An aspartate in a short helix near the C-terminus of precorrin-2 dehydrogenase from Porcincola intestinalis meets both chains of the antibody Fv reviewed here. Around it lie other acidic residues, several leucines and a helix bearing arginine and phenylalanine. Every structure and binding effect described is computed, with no measurement behind it.

Target: MDRDKEKKSQAPCRLLPVLINLSDKHVCVIGGAPEAERYARFLAACTRHLSVLCEEASEELQAMAGGGRLSLLKQSYSREALYGMDVVFCVSGSEALIRDVSAICRTMGITLYTAGRPDKSDFMLDTDLLTD

Starting Fv: VH: EVQLVESGGSVVQPGRALRLSCAASGITLFDVFDYWVRQAPGKGLEWLGYIITVMDKIYYADSVKGRFTISRDNSKNTLYLQMNSLRIEDTAVYYCAKYFINFAGGFEKVMVWGQGTTVTVSS VL: QSVLTQPRSVSGSPGQSVTISCTGTSSNIGGYNSVSWYQQHPGKAPKFMIYDVSKRPSGVPDRFSGSKSGNTASLIISGLQAEDEADYYCSSAARGGKRVFGGGTQLTVL

Modelled complex:
Amino acid sequence: MDRDKEKKSQAPCRLLPVLINLSDKHVCVIGGAPEAERYARFLAACTRHLSVLCEEASEELQAMAGGGRLSLLKQSYSREALYGMDVVFCVSGSEALIRDVSAICRTMGITLYTAGRPDKSDFMLDTDLLTD
Amino acid sequence: EVQLVESGGSVVQPGRALRLSCAASGITLFDVFDYWVRQAPGKGLEWLGYIITVMDKIYYADSVKGRFTISRDNSKNTLYLQMNSLRIEDTAVYYCAKYFINFAGGFEKVMVWGQGTTVTVSS
Amino acid sequence: QSVLTQPRSVSGSPGQSVTISCTGTSSNIGGYNSVSWYQQHPGKAPKFMIYDVSKRPSGVPDRFSGSKSGNTASLIISGLQAEDEADYYCSSAARGGKRVFGGGTQLTVL
């Protein structure tokens, strides 16, 4: 599959470089450490409505939630957690989770980024920009 | 093709200041990072800091924070490094580098380096 | 002291493969998928060889490859050629918005 990217990735569509304003968008990060913290640190400065969904929350995420910088949903993934979201960052998870998140975001019209999976993403992200 | 030329390197005494310039030529499509990196004689590469151009945010290495300032002049397509309170250990070749994304070939990262300018700090 | 640890030197014969290691911590290599590798010939500026752990910029031969496992990144150079004799540096994103370098590895082609 991956070695034949010329044949599979030769879709004719061009990428459109944009700057997106997330200030009033409801943004959800799905995944665990260390990826969830990295994305949360950056996105907390980009939106007023950040949620992080993870089963185990680091001390950093708990401190951020206690400071009001994000809403922490310490639970297993469920489709209902995506309700009302504008943008989802799926930053880690099983193949089954990634597939389900992708299917639900497509159905609901939610913009999705899946880390390491351009085939499951609506946009490209230069992760070097995810600085503290 | 993007080319970078550093200038302003010289021999100065400790405690003095010096301003380095990095002039870019060619078409700059979508720069993301502007770097300063130095290399002391016989030593390795040391990151000094960068500007994230799209977010107007600047980060510095601890070794130079408070003494060095990175800035840009977009009208001149030029990156600057202001070095204050120079020390003997600041003696090095100073490089600038630009990192940008080529969207025409997908999502390809491109980095261009200058050839360096030499700063010697000695009594 | 360099934050990332590289061997001081490695050597190989033409046609062989060599691996250059780069070891950090969870605060850099382990926590970020942002390893890059640079080649530097004497008196020259560094050249961008690998980014994002394993991706090659245009114009870099496919005999250069990269990987990481845990806190250790690797540059693999197969089919060694005389022109590969140079210093090689690894670099990684790090906590606090910073970037860190390894101390460099001198590759000698025998």

Numbering runs sequentially along each chain. That aspartate is target D128, and in the starting design heavy-chain K109 forms salt bridges with it and with target D126. Heavy-chain V32 and F33 rest against target L129, while heavy-chain F107 lies along target M124, L125 and D126. Each mutant is built on and compared with the template, meaning the best design so far, initially the starting Fv.

Light-chain Y32W replaces a CDR-L1 tyrosine that lies against target R38. Predicted binding after the substitution is about unchanged, and the template stays. The tryptophan rests on the same arginine and gains no other steady partner, which suggests that either ring does the same job in this setting.

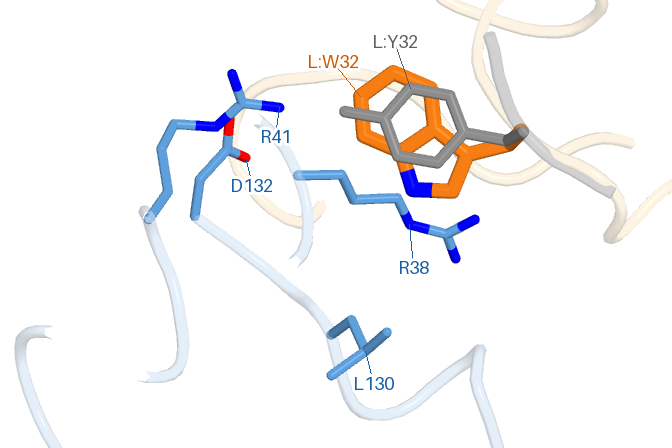
Light-chain Y32W beside target R38, R41, L130 and D132, with the old side chain in gray, the new one in orange and target residues in blue. Throughout, dashed lines are the polar contacts of just the one model drawn; the text goes by what most predictions agree on, which may be fewer bonds.

Heavy-chain Y59R changes a CDR-H2 tyrosine that hydrogen-bonds to target T131. Versus the template, the mutant is predicted to bind about equally well, and it is not kept. The arginine bonds to the backbone of target D132, heavy-chain K57 takes over the bond to target T131, and light-chain R95 no longer sits close to target R41. These rearrangements apparently amount to an even trade.

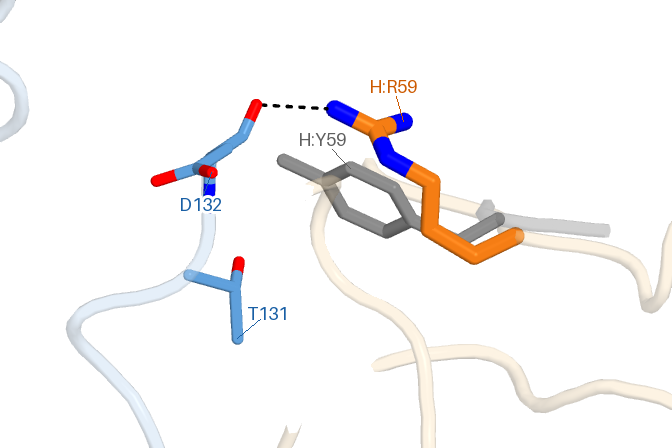
Heavy-chain Y59R with target T131 and D132.

Light-chain Y32W/A93K/R95H combines the tryptophan substitution with two in CDR-L3. In the template, light-chain Y32 contacts target R38, light-chain A93 has no steady partner, and light-chain R95 sits near the like charge of target R41. The computed outcome for engagement of the target is an improvement, and this mutant becomes the template.

The new lysine hydrogen-bonds to the backbone of target T127, D128 and L130 and lies against D128. The histidine bonds to target D132, and the tryptophan now spans target R38, L130, T131 and D132. Elsewhere, the backbone of light-chain G31 gains a bond to target R38 and heavy-chain Y99 settles against target D128, while heavy-chain Y59 and light-chain S34 lose their bonds to the target. A lysine suits the exposed carbonyls at the end of a helix, and removing the arginine plausibly eases repulsion, but this mutant cannot apportion the credit.

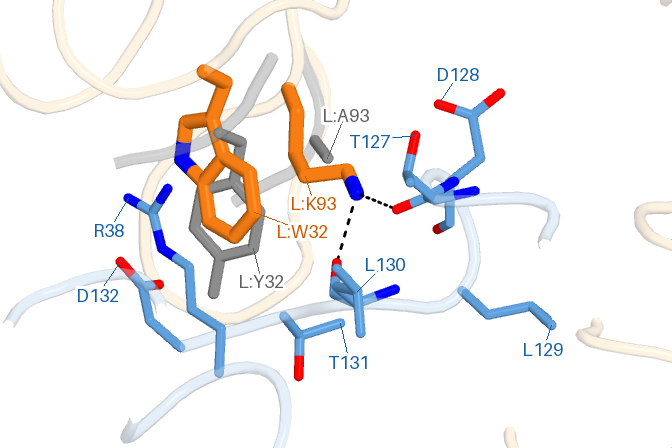
Light-chain Y32W/A93K with target R38 and the stretch from T127 to D132.

Heavy-chain I52N alters a CDR-H2 isoleucine that only grazes target L129. This variant is expected to bind more tightly than the template, and it is carried forward. The asparagine makes equally little contact with the leucine, but heavy-chain V54 now leans on it, and heavy-chain F30 loses a contact with target P17. The gain may come from how the loop settles, since the direct contacts do not explain it.

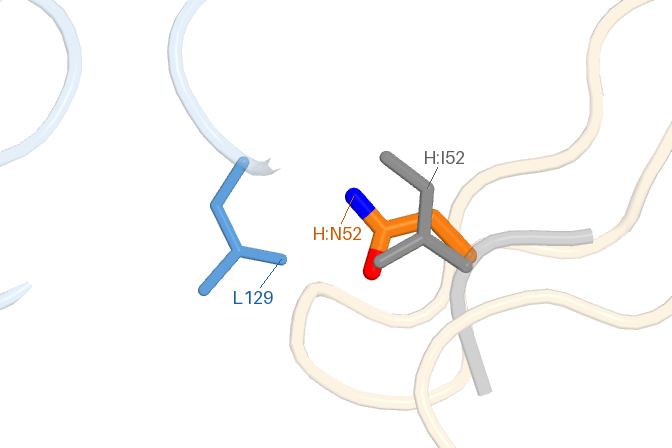
Heavy-chain I52N near target L129.

Heavy-chain K109N comes together with light-chain W32E/A94S. The lysine pairs with target D126 and D128, the tryptophan covers target R38 and L130 through D132, and the alanine just brushes target D132. With these substitutions, the modelled complex is far less stable, so the template stands. No reliable pose emerges from which to read new contacts. Losing the salt bridges and the large ring while adding a carboxylate near an acidic stretch is a likely cause, though the effects cannot be separated.

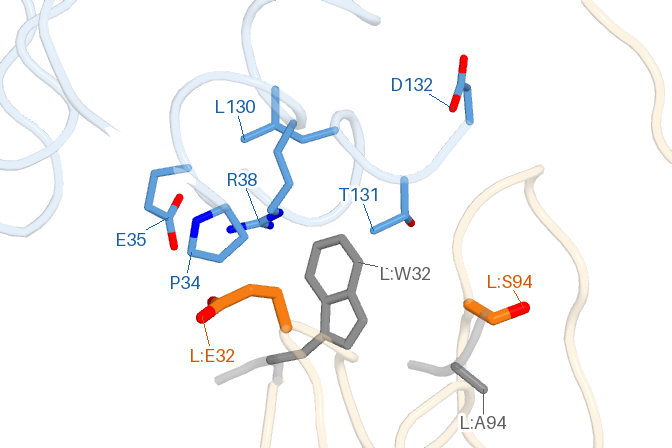
Light-chain W32E/A94S with target P34, E35, R38, L130, T131 and D132.

Light-chain W32F puts a smaller ring in place of the tryptophan that touches target R38, L130, T131 and D132. The predicted effect is a far looser hold on the target, and the substitution is dropped. Phenylalanine still reaches target R38 and D132 but gives up L130 and T131, and the backbone of light-chain G96 loses its bond to target D132. The breadth of the indole seems to matter here. Since tryptophan brings no gain in the starting Fv, its value probably depends on the substitutions around it.

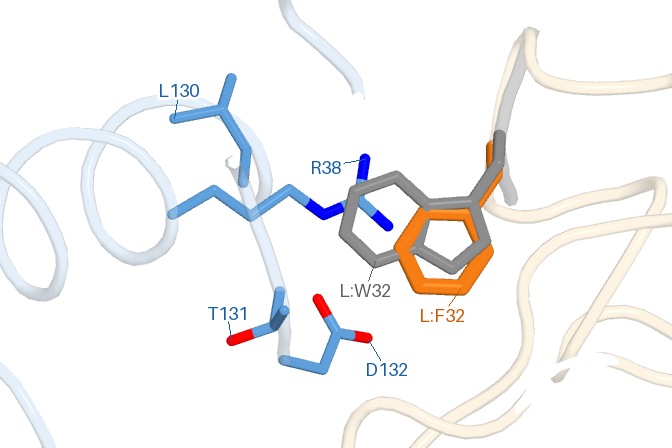
Light-chain W32F with target R38, L130, T131 and D132.

Heavy-chain Y99R exchanges a CDR-H3 tyrosine that hydrogen-bonds to target D126 and D128 and rests against the latter. Computed binding improves, and the mutant becomes the template. The arginine forms salt bridges with both aspartates, alongside heavy-chain K109, although light-chain H95 loses its packing against target D132. Closely spaced carboxylates concentrate negative charge, which likely makes a cation a better partner than a neutral hydroxyl.

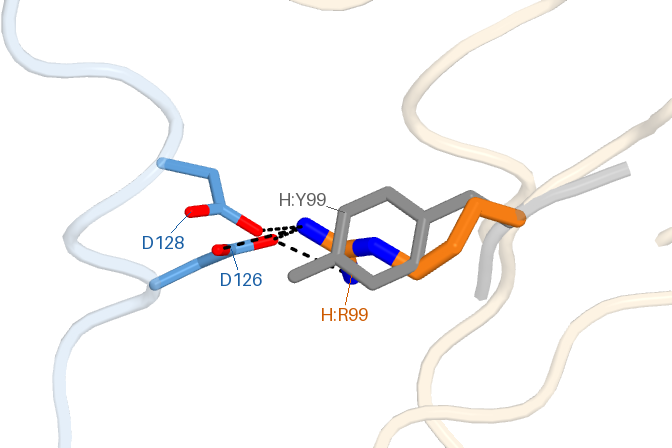
Heavy-chain Y99R with target D126 and D128.

Heavy-chain T53L/M55L is paired with light-chain W32Y. In CDR-H2, the threonine has no lasting contact and the methionine lies on target F42, while the light-chain tryptophan spans target R38 and L130 through D132. Versus the template, this mutant is predicted to bind worse and is set aside. Heavy-chain L53 finds no steady partner, and heavy-chain L55 keeps the contact with target F42. The tyrosine lies against target R38 and hydrogen-bonds to D132, but leaves L130 and T131. That loss echoes the phenylalanine mutant and is the likeliest cause, though the leucines may contribute.

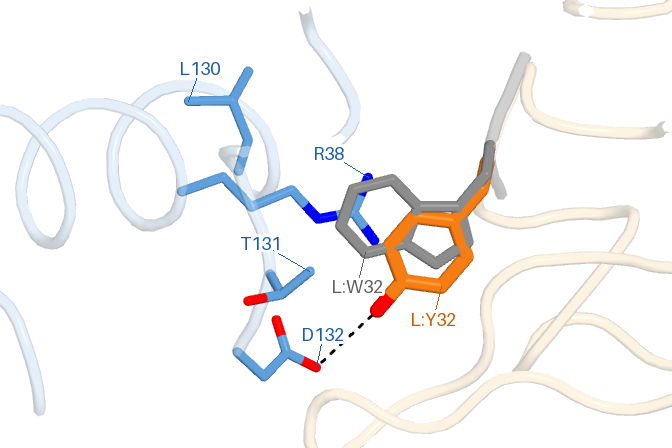
Light-chain W32Y with target R38, L130, T131 and D132.

Heavy-chain F33Y adds a hydroxyl to a CDR-H1 ring that sits against target D128 and L129. The modelled outcome is a loss of engagement, and the template keeps phenylalanine. The tyrosine hydrogen-bonds to the backbone of both residues but no longer packs against the leucine. The new bonds probably fail to repay the lost hydrophobic contact and the cost of stripping water from the hydroxyl.

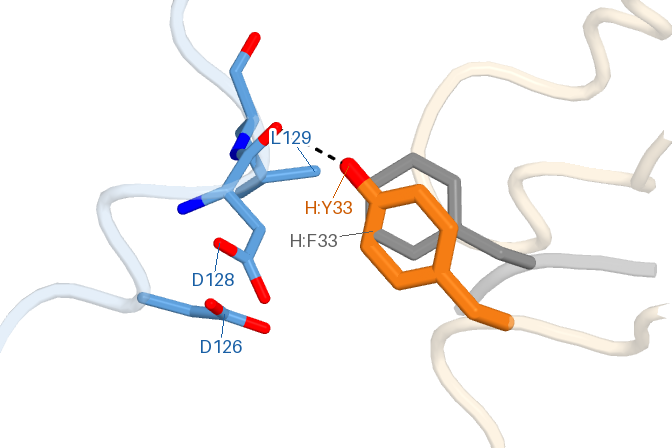
Heavy-chain F33Y with target D126, D128 and L129.

Heavy-chain F33I accompanies light-chain K93I/G96D. The phenylalanine contacts target D128 and L129, the lysine bonds to the backbone of target T127, D128 and L130, and the glycine scarcely reaches target D132. This variant is expected to bind far less tightly than the template and is not kept.

The pose shifts. Heavy-chain I33 retains only target L129, light-chain I93 touches target D128 without the backbone bonds, and light-chain D96 skims target T131 and D132. Light-chain W32 lets go of target T131 and D132, light-chain G31 loses its bond to target R38, and heavy-chain D31 approaches the like charge of target D126. New contacts from heavy-chain F30 to target P17 and heavy-chain K57 to the target D132 backbone evidently do not compensate. The missing amine, the smaller hydrophobe and the added acid could each play a part.

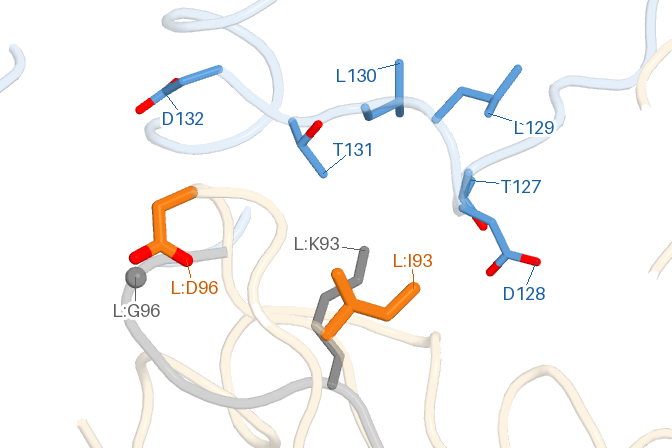
Light-chain K93I/G96D with target T127 through D132.

Light-chain K93Y changes only the lysine that bonds to the backbone of target T127, D128 and L130. With this substitution, the complex is predicted to be less stable, so the lysine stays. The tyrosine hydrogen-bonds to target D128 and lies against D128 and T131. Heavy-chain K109 gains a bond to target T127, while heavy-chain D31 comes up against target D126, acid to acid. A hydroxyl seems a poor replacement for a charged amine that can serve several carbonyls at once.

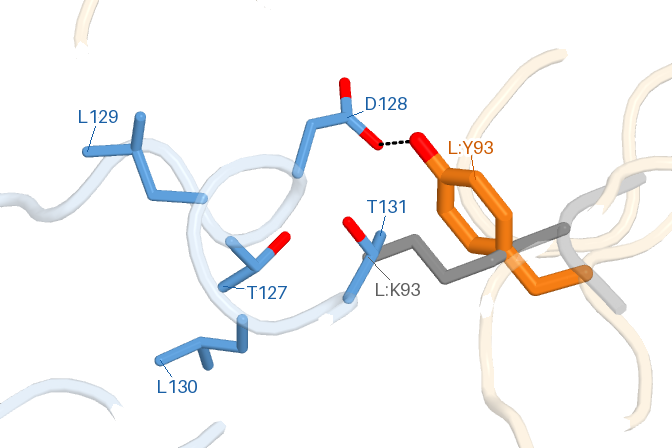
Light-chain K93Y with target T127 through T131.

Heavy-chain K109Y is combined with light-chain W32Y/H95L. The lysine bridges target D126 and D128, the tryptophan covers target R38 and L130 through D132, and the histidine bonds to target D132. The computed hold on the target is far looser, and the template is unchanged.

Heavy-chain Y109 bonds to target D126 and rests on D128. Light-chain Y32 contacts target R38 and D132, hydrogen-bonding to the latter, and light-chain L95 offers that aspartate only packing. Light-chain K93 trades its backbone bond with target D128 for a salt bridge, and heavy-chain I101 gains contact with target D126. Less positive charge at the aspartates and narrower aromatic coverage are plausible causes, but neither is isolated.

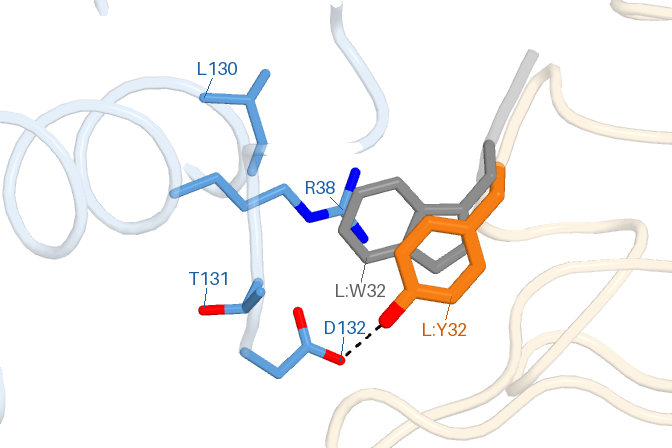
Light-chain W32Y beside target R38, L130, T131 and D132.

Heavy-chain G106R places a long side chain on a CDR-H3 glycine that is in marginal contact with target L15. Predicted binding is essentially unchanged, and the template keeps glycine. The arginine finds no steady partner, suggesting that added positive charge does little unless it reaches an acceptor.

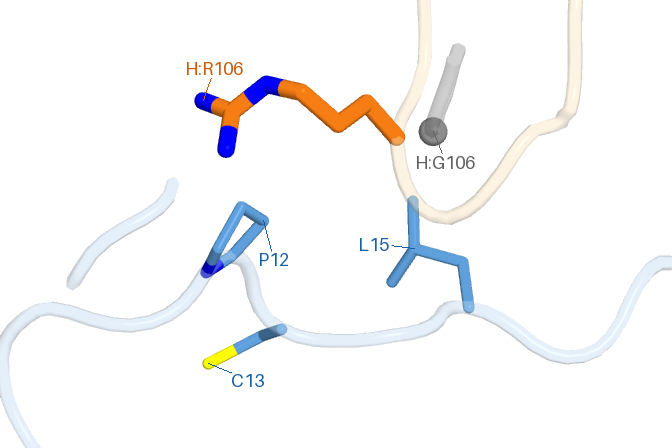
Heavy-chain G106R with target P12, C13 and L15.

Light-chain G31Y replaces the CDR-L1 glycine whose backbone bonds to target R38. Versus the template, the mutant is predicted to bind worse and is not adopted. The tyrosine preserves that bond, lies against the arginine and adds a hydrogen bond to target E37. These contacts do not account for the loss, though the loop may favor a conformation that glycine adopts more easily.

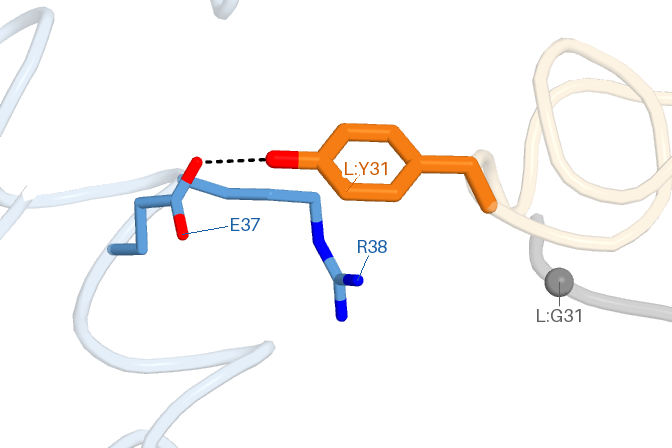
Light-chain G31Y with target E37 and R38.

The best design overall carries heavy-chain I52N/Y99R and light-chain Y32W/A93K/R95H. It is predicted to bind far better than the starting Fv, and its interface is modelled with confidence.

Final Fv: VH: EVQLVESGGSVVQPGRALRLSCAASGITLFDVFDYWVRQAPGKGLEWLGYINTVMDKIYYADSVKGRFTISRDNSKNTLYLQMNSLRIEDTAVYYCAKRFINFAGGFEKVMVWGQGTTVTVSS VL: QSVLTQPRSVSGSPGQSVTISCTGTSSNIGGWNSVSWYQQHPGKAPKFMIYDVSKRPSGVPDRFSGSKSGNTASLIISGLQAEDEADYYCSSKAHGGKRVFGGGTQLTVL

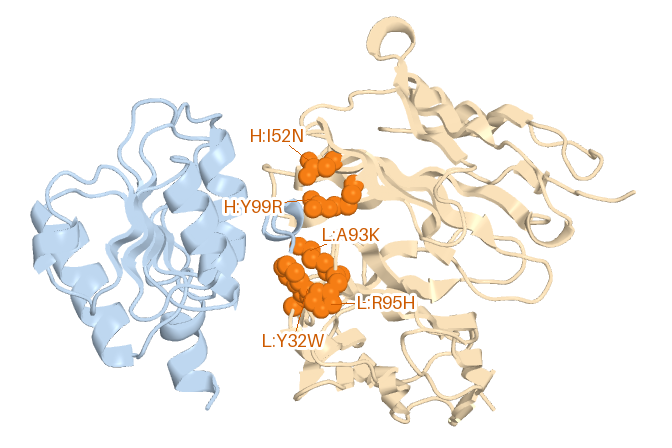
The whole final complex, with the target in pale blue, the Fv in pale orange and side chains that differ from the start as orange spheres.

The predictions favor a binder that grips target D126 through D132 with precisely placed cations. Heavy-chain R99 and K109 pair with target D126 and D128, and light-chain K93 supplies an amine to the neighboring backbone. In that setting, light-chain position 32 does best with a tryptophan broad enough to span target R38 and the tail, while light-chain H95 gives target D132 a polar partner.

They also favor hydrophobic contact around this charged center: heavy-chain V32, F33 and V54 on target L129, heavy-chain M55 on target F42, heavy-chain F103 on target P17, and heavy-chain F107 along target M124 through D126. Of these, only F33 is tested on its own. Asparagine at heavy-chain 52 and glycine at light-chain 31 are preferred, possibly for loop shape. The predictions argue against removing the interface lysines, shrinking the tryptophan or trading contact with target L129 for hydrogen bonds. Acids added near the target's tail also look unpromising, although that evidence comes only from combined substitutions.